# Supplementary Note: Sequence Changes in a Three-Helix Minibinder Against a DUF3486 Family Protein

## The target and its site

The target is a DUF3486 family protein from Desulfovibrionaceae, and the chain used here may be only one domain of it. Every structure and every outcome in this note is computed; nothing has been measured in the laboratory.

Target sequence: MGRKSTLRRLPPEIQNEINRILSEGRLTLDELLEHLRGIGVEGVSRSALGRQKQKIDKVAAKLRQSREITSALVRELGEDSTAGEQGRLLVETLRGMVYDHLQECIDEGAPVDPKNLMTLARALKDMAQATRMSQDYELKLKEEARREAERKVEEAASRAAAQSAGLTPEQALERMKAIYRGEA

The site is mostly helical. Apolar side chains, among them V59, L63, L73, L90, L94 and M97, form its greasy ground. Charged and polar residues lie among and around them: K55, K62 and R67 are basic, E76, D80, E104 and E108 are acidic, and N16, N19, Q86 and H101 can hydrogen-bond.

## The starting binder

The binder is a 70-residue minibinder of three helices.

Starting sequence: SEEIEEFEEKLMEDIEIAVSAGFSKEEIKSLVIASLIDKAKEIKGDEELEKELVEKIEEIKEKLDEILSQ

The two are predicted to dock like this:
Amino acid sequence: MGRKSTLRRLPPEIQNEINRILSEGRLTLDELLEHLRGIGVEGVSRSALGRQKQKIDKVAAKLRQSREITSALVRELGEDSTAGEQGRLLVETLRGMVYDHLQECIDEGAPVDPKNLMTLARALKDMAQATRMSQDYELKLKEEARREAERKVEEAASRAAAQSAGLTPEQALERMKAIYRGEA
Amino acid sequence: SEEIEEFEEKLMEDIEIAVSAGFSKEEIKSLVIASLIDKAKEIKGDEELEKELVEKIEEIKEKLDEILSQ
């Protein structure tokens, strides 16, 4: 026989508004209380909002880590010569869920090169290759992000180096600051 | 078992919070998959818990589909 929190007794629209504001993190709890009072919502304590924010923050942290966690954990579950029948079935079930999810992301519109996505989709039909491809896909996404960051740094360094060849130390420093700020 | 039931209850709470906070369907599915994999790692080698988790996955998928269809 469990009790609902004070927040869960509010109209659903108000609960959703509270949760969205808490998730956005743009208001302090006191600012949120003032907002709620301004629209006529009463009976909400600061401590109830604080507890709700803690729940939301934990979920958000899990969400931010989910791709990295999935890749690492799939590898750890993969090979185990001592695994029993139920352990192997569990691993295969989870691999299937990973494959289905990745396929949905590909089908609904990827921001990445379509050729890479087609290659990934073809590999998803093979359970052994899908495990390897899931790791390859995560590595490819991380590598693309790393390469883009490196290109931006390299581009900024190259502009600074080219300019500093004919500049005083003070001019070179000011030029480099302008490039890093995106003004040059 | 009590361990798998507690895991499911906490996961369903996390899903409800994520929906209420406005996270996307794709994000919520990623959360569920990551949570299941983390639990599978935690119970690795315990055949009874592994069997129970496999059986629970179908219930979780159905509940998730129902929630996300709204």

In the starting model, helix 1 places I17 against target K55, I56 and V59, while D14 pairs with K62. Helix 2 supplies most of the apolar contact, through L31, I33, L36 and I37. Helix 3 lies along the target stretch from Q86 to M97. This design is the first baseline.

## Binder helix 2 and the loop after it

The first mutant is S30W/K44R. In the baseline, S30 on helix 2 hydrogen-bonds to target H101, and K44, in the loop after that helix, forms a salt bridge with D80. In the S30W/K44R variant, the predicted interaction with the target is strengthened, and the mutant becomes the new baseline. W30 keeps the hydrogen bond to H101 and adds contact with R67, V98 and L120, while R44 retains the pairing with D80. The larger aromatic surface at position 30 may help, but the two substitutions are not separated.

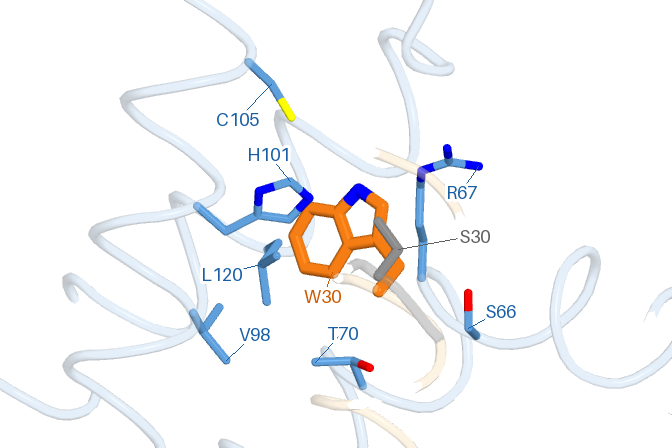
S30W beside target residues R67, V98, H101 and L120, with the old side chain in gray, the new one in orange and the target's residues in blue. These views use one predicted model apiece and draw its polar contacts as dashes; the text counts only contacts that most of the models share.

## The K55–V59 surface and S66

The next mutant, I17F/A34G, alters helix 1 and helix 2. I17 rests against target K55, I56 and V59, and A34 against S66. Our model estimates that I17F/A34G diminishes binding, so the baseline stays. The binder settles in a shifted position: F17 now meets T131, G34 comes only loosely near A121, and D14 and S20 lose contacts with V59, N16 and N19. The bulkier ring at position 17 may not fit the original surface, though the glycine could also contribute.

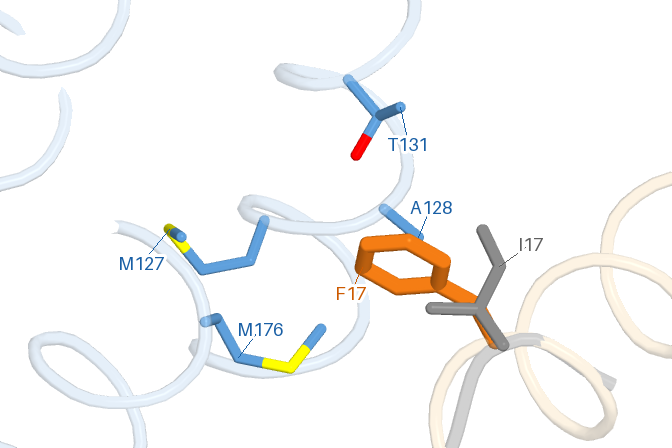
I17F near target residues M127, A128, T131 and M176, with the old binder laid onto the new pose.

## Around L63, H101 and E108

The E27N/W30L mutant changes two helix 2 positions. E27 sits loosely near target L63 and R67, while W30 covers R67, V98, H101 and L120 and hydrogen-bonds to H101. The mutant is classified, by prediction, as affinity-neutral, and the baseline is kept. N27 touches L63 and hydrogen-bonds to R67 and N116; L30 touches L63 and N116. The new polar contacts may offset the lost aromatic ones.

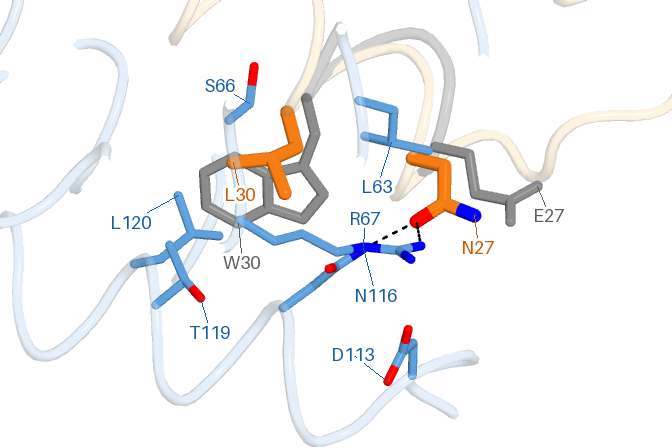
W30L and E27N beside target residues L63, R67, N116 and L120.

In E26Y/D38Q, both substitutions again fall on helix 2. E26 forms a salt bridge with target R67, touches H101 and C105, and hydrogen-bonds to H101 through its backbone. D38 lies at the edge of L73. Once E26Y/D38Q is introduced, the binder becomes a tighter binder by prediction, and it is the new baseline. Y26 keeps the backbone bond, reaches E104 and A110, and hydrogen-bonds to E108; Q38 remains only near L73. Removing two negative charges from an area with acidic target residues is a plausible reason, but the pair is not resolved.

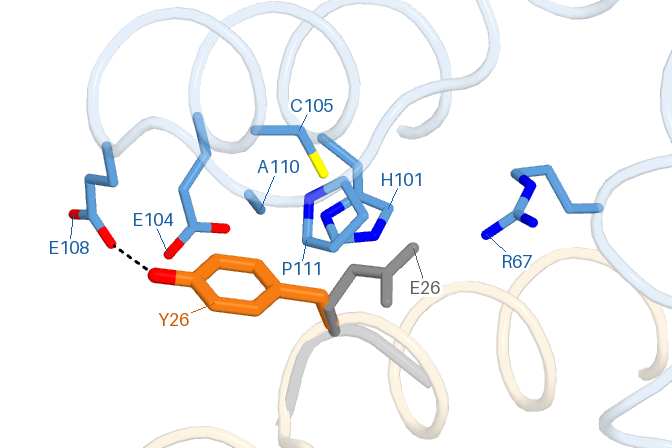
E26Y beside target residues H101, E104, C105, E108 and A110.

The E13D/L31F mutant joins a helix 1 change to a helix 2 change. E13 forms a salt bridge with target K55, and L31 lies against K62 and L63. In the E13D/L31F variant, the predicted interaction with the target is preserved, and the baseline does not move. D13 has no lasting contact, perhaps because its side chain is shorter, whereas F31 meets the same two residues as L31.

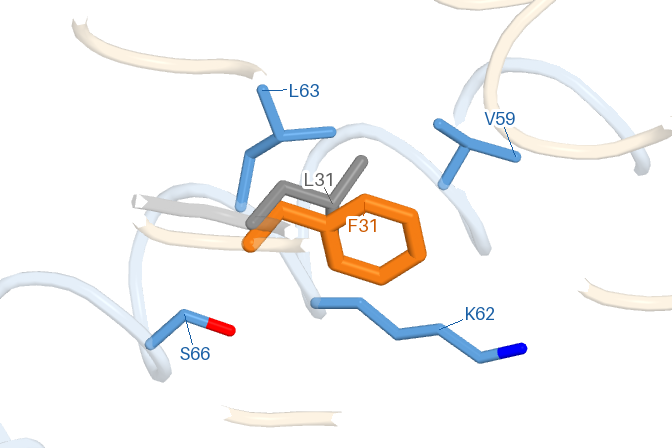
L31F beside target residues K62 and L63, with V59 and S66 nearby.

Y26R tests position 26 alone. Y26 touches target H101, E104, C105, E108 and A110, with a side-chain hydrogen bond to E108 and a backbone one to H101. Our model estimates that Y26R does not change binding, and Y26 stays in the baseline. R26 keeps the backbone bond and the contacts with H101, C105 and A110, but shows no salt bridge to either nearby glutamate. The retained contacts may be enough to hold the prediction level.

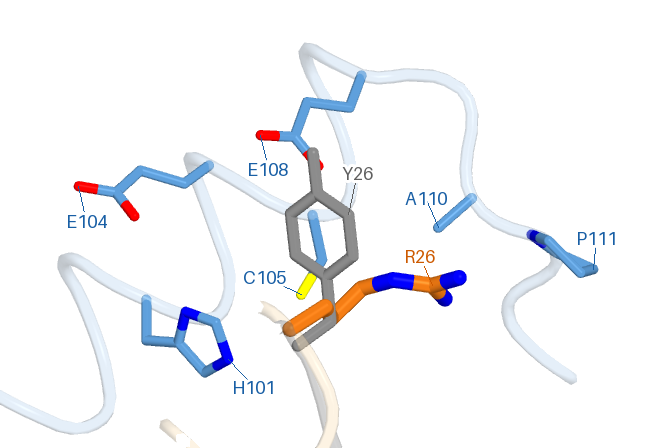
Y26R beside target residues H101, E104, C105, E108 and A110.

## From V59 across to L94

D14M/I57M pairs helix 1 with helix 3. D14 touches target V59 and forms a salt bridge with K62; I57 touches T93 and M97. The mutant is classified, by prediction, as affinity-neutral, so the baseline stands. M14 keeps contact with V59 and K62 without the charge pairing, and M57 adds L94. Apolar contact may make up for the lost salt bridge, though the substitutions are tested only together.

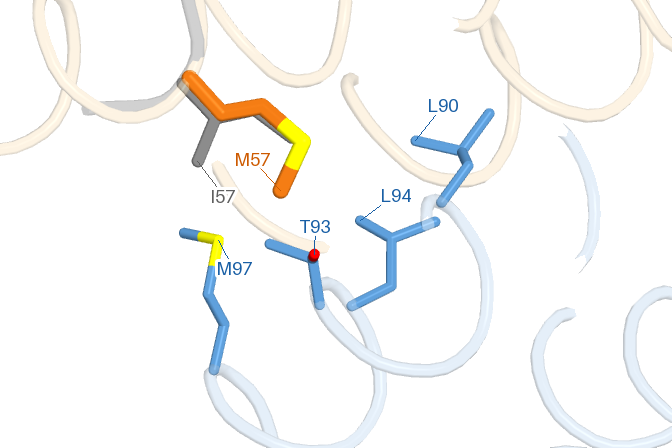
I57M beside target residues L90, T93, L94 and M97.

F23W changes the loop between helices 1 and 2, where F23 sits against target A60 and L63. Once F23W is introduced, the binder becomes a weaker binder by prediction, and F23 is retained. W23 still touches A60 and L63 and adds V59, but W30, M-facing neighbors aside, loses L102, L31 loses K62 and I37 loses L94. The larger indole may disturb the surrounding packing.

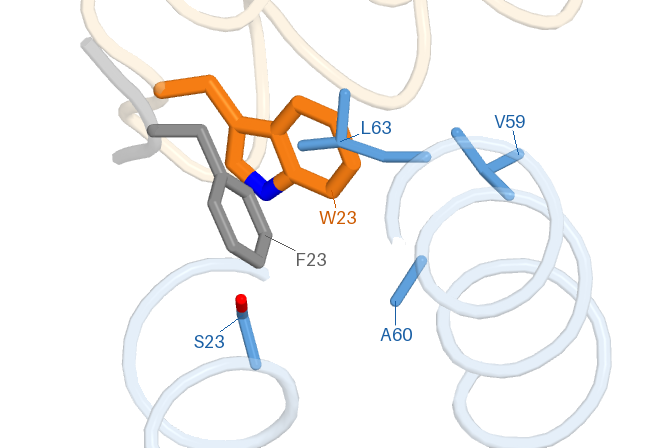
F23W beside target residues V59, A60 and L63.

I37L is a single change on helix 2, where I37 lies between target L73 and L94. In the I37L variant, the predicted interaction with the target is strengthened, and L37 enters the baseline. L37 touches T70 and V74 as well as L73 and L94. Since the two side chains are equal in size, the different branching of leucine probably suits this apolar patch better.

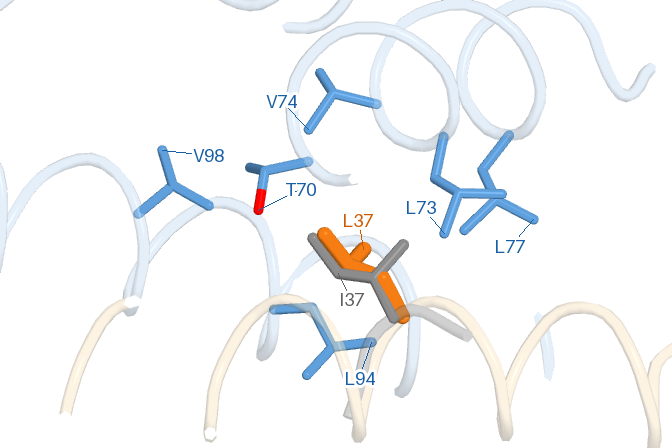
I37L beside target residues T70, L73, V74 and L94.

## L63, Q86 and L89

E13V/L31F returns to two earlier positions. In the current baseline E13 has no lasting target contact, and L31 lies against target K62 and L63. Our model estimates that E13V/L31F does not change binding, and the baseline is kept. V13 also makes no lasting contact, and F31 again meets K62 and L63. That unchanged pairing is consistent with a level result.

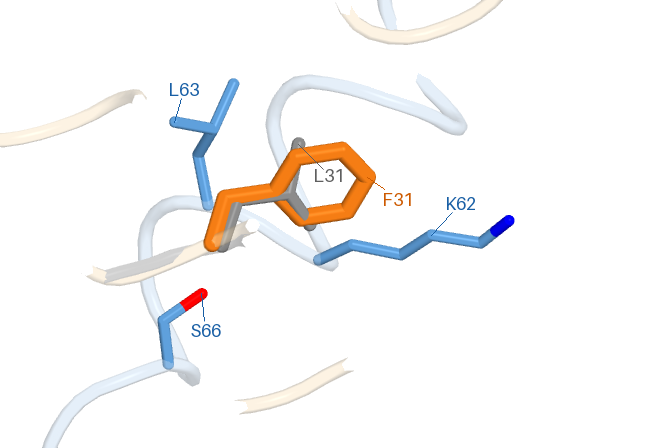
L31F beside target residues K62 and L63, with S66 nearby.

K51S shortens a helix 3 side chain that rests on target Q86. The mutant is classified, by prediction, as affinity-neutral, and K51 remains. S51 still touches Q86, so the long charged chain appears to add little here.

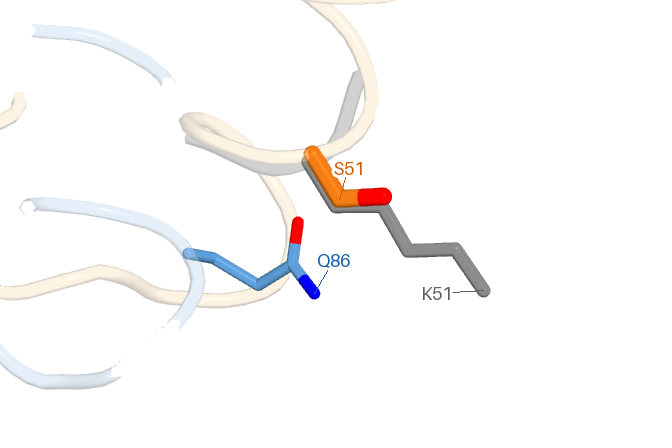
K51S beside target residue Q86.

L31M/V54T combines helix 2 and helix 3. L31 touches target K62 and L63, and V54 touches L89 and L90. Once L31M/V54T is introduced, the binder becomes a tighter binder by prediction, and both substitutions join the baseline. M31 meets the same residues as L31, while T54 keeps L89 but loses L90. Q38 gains contact with I69 and L73. The direct contacts do not clearly explain the gain, nor do they show which substitution matters.

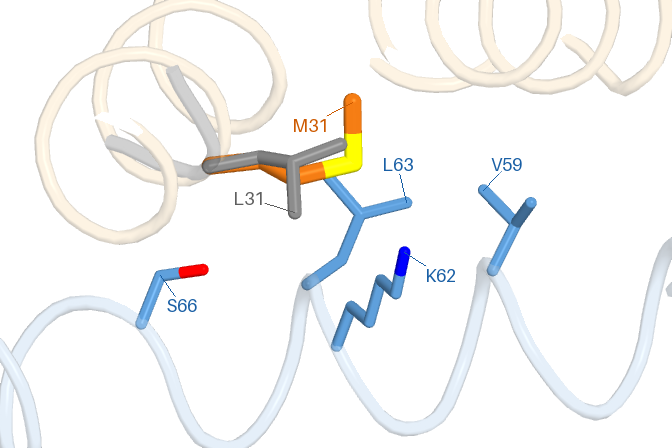
L31M beside target residues K62 and L63, with V59 and S66 nearby.

## M97 and the L73–L94 patch

I33V trims a helix 2 side chain that touches target M97, V98 and H101. In the I33V variant, the predicted interaction with the target is preserved, and I33 stays. V33 touches only M97. The smaller side chain gives up contact, yet the prediction registers no clear cost.

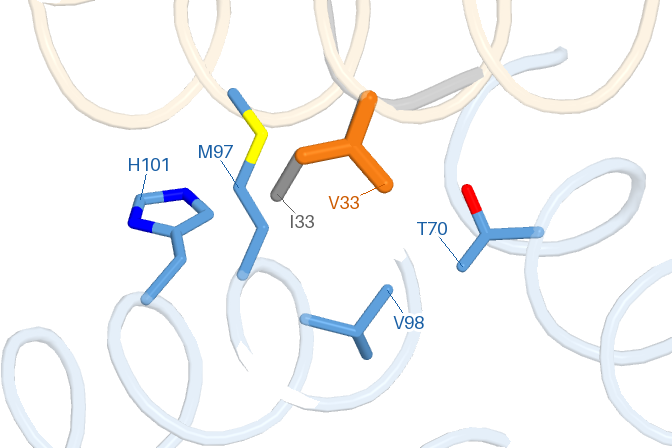
I33V beside target residues M97, V98 and H101.

L36I/L37I changes two neighbors on helix 2. L36 touches target L94 and M97; L37 touches T70, L73, V74 and L94. Our model estimates that L36I/L37I diminishes binding, and both leucines are kept. I36 holds its two contacts, while I37 loses T70 and V74 and gains L77. Together with the earlier I37L result, this suggests that leucine's shape suits position 37, although I36 may share in the loss.

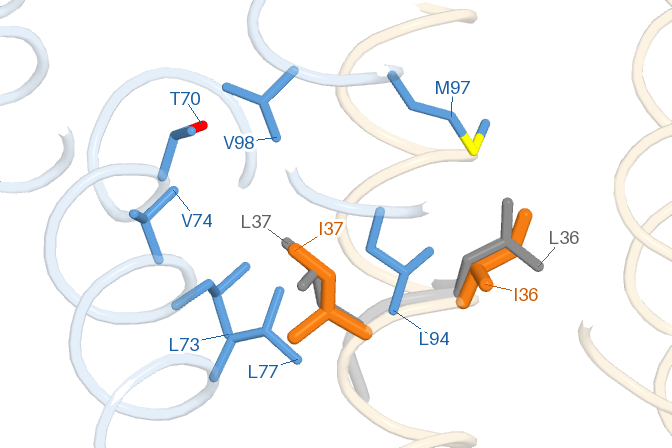
L37I and L36I beside target residues T70, L73, V74, L77, L94 and M97.

## N19 and D80

S20L/K51N joins helix 1 and helix 3. S20 hydrogen-bonds to target N16 and N19, and K51 rests on Q86. The mutant is classified, by prediction, as affinity-reducing, so the baseline stays. L20 still touches N19 but has no hydrogen bonds, and N51 still touches Q86. Losing a polar partner for the two asparagines is the likelier cause, but the pair is not separated.

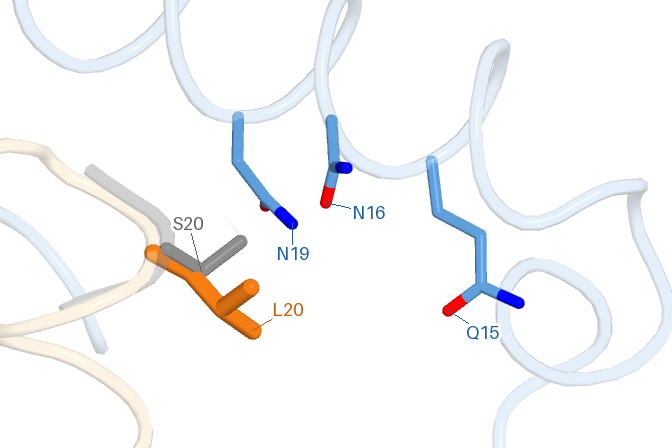
S20L beside target residues N16 and N19, with Q15 nearby.

A21K/R44Y changes helix 1 and the second loop. A21 rests on target N19, and R44 forms a salt bridge with D80. Once A21K/R44Y is introduced, the binder becomes a much weaker binder by prediction, and the baseline is unchanged. The binder shifts: K21 comes only loosely near target S23 and A60, Y44 touches D80 and A83, and S20 loses N16 and N19. The lost charge pairing at D80 and the bulkier K21 may both contribute.

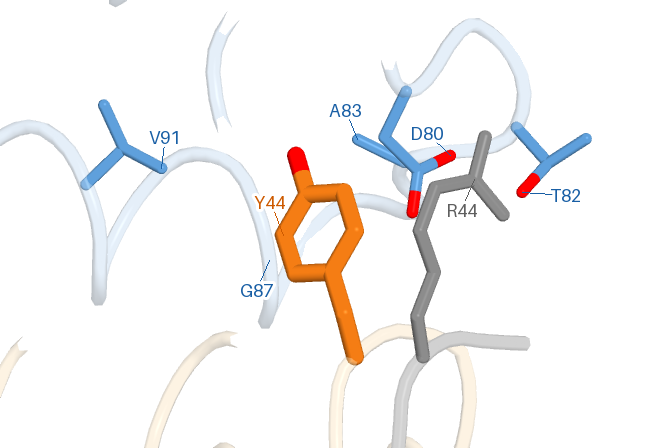
R44Y beside target residues D80 and A83.

## L89 and L90

I43F/T54V changes the end of helix 2 and the middle of helix 3. I43 lies loosely near target L90, and T54 touches L89. In the I43F/T54V variant, the predicted interaction with the target is preserved, and the baseline is kept. F43 makes no lasting contact, while V54 touches both L89 and L90. The regained apolar contact brings no clear predicted benefit.

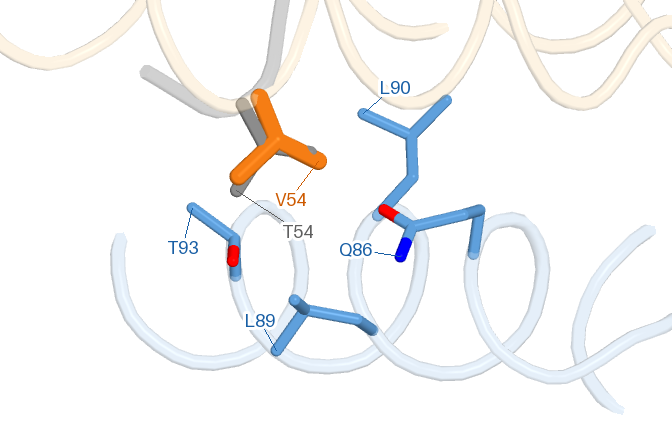
T54V beside target residues L89 and L90.

## The final design

The overall best is the last baseline, which carries E26Y, S30W, L31M, I37L, D38Q, K44R and V54T. It is predicted to bind far better than the starting design, and its modelled interface is confident.

Final sequence: SEEIEEFEEKLMEDIEIAVSAGFSKYEIKWMVIASLLQKAKEIRGDEELEKELTEKIEEIKEKLDEILSQ

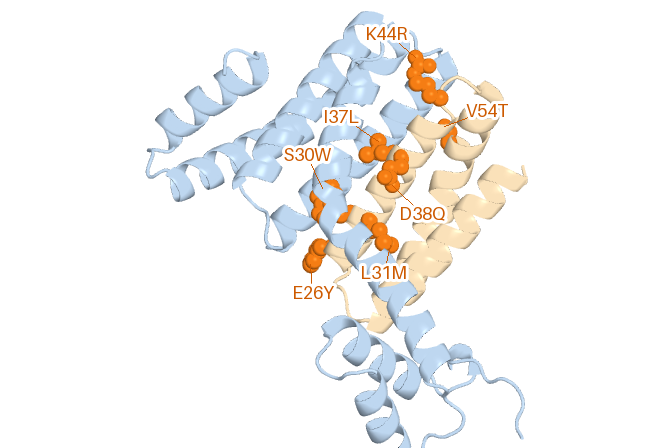
The whole final complex, with the target in pale blue, the binder in pale orange and the side chains that differ from the start as orange spheres.

## What this target wants from a binder

The predictions favor a helix 2 that lays a well-fitted apolar face along the target. Position 37 gives the clearest lesson: leucine is preferred to isoleucine against T70, L73, V74 and L94. Position 33 needs an apolar side chain but tolerates valine. Position 31 accepts leucine, phenylalanine or methionine against K62 and L63; methionine is in the final design, but its own benefit is unproven.

At the H101 end, tryptophan at position 30 covers a broad surface, yet leucine alongside E27N is predicted to do about as well. Position 26 accepts tyrosine or arginine near E104 and E108, which hints that avoiding a negative charge matters more than any one side chain.

On helix 1, the predictions favor keeping isoleucine at 17, small and polar serine at 20, and small alanine at 21, though each alternative was tried only alongside another substitution. In the first loop, phenylalanine at 23 is preferred to the larger tryptophan. In the second, a basic residue at 44 suits D80, again with some doubt because its replacement came with A21K.

Helix 3 is more forgiving. Position 51 tolerates serine beside Q86, and position 54 takes threonine or valine against L89. What the predictions disfavor, overall, is added bulk where the fit is already close, and the loss of polar or charged partners at N16, N19 and D80.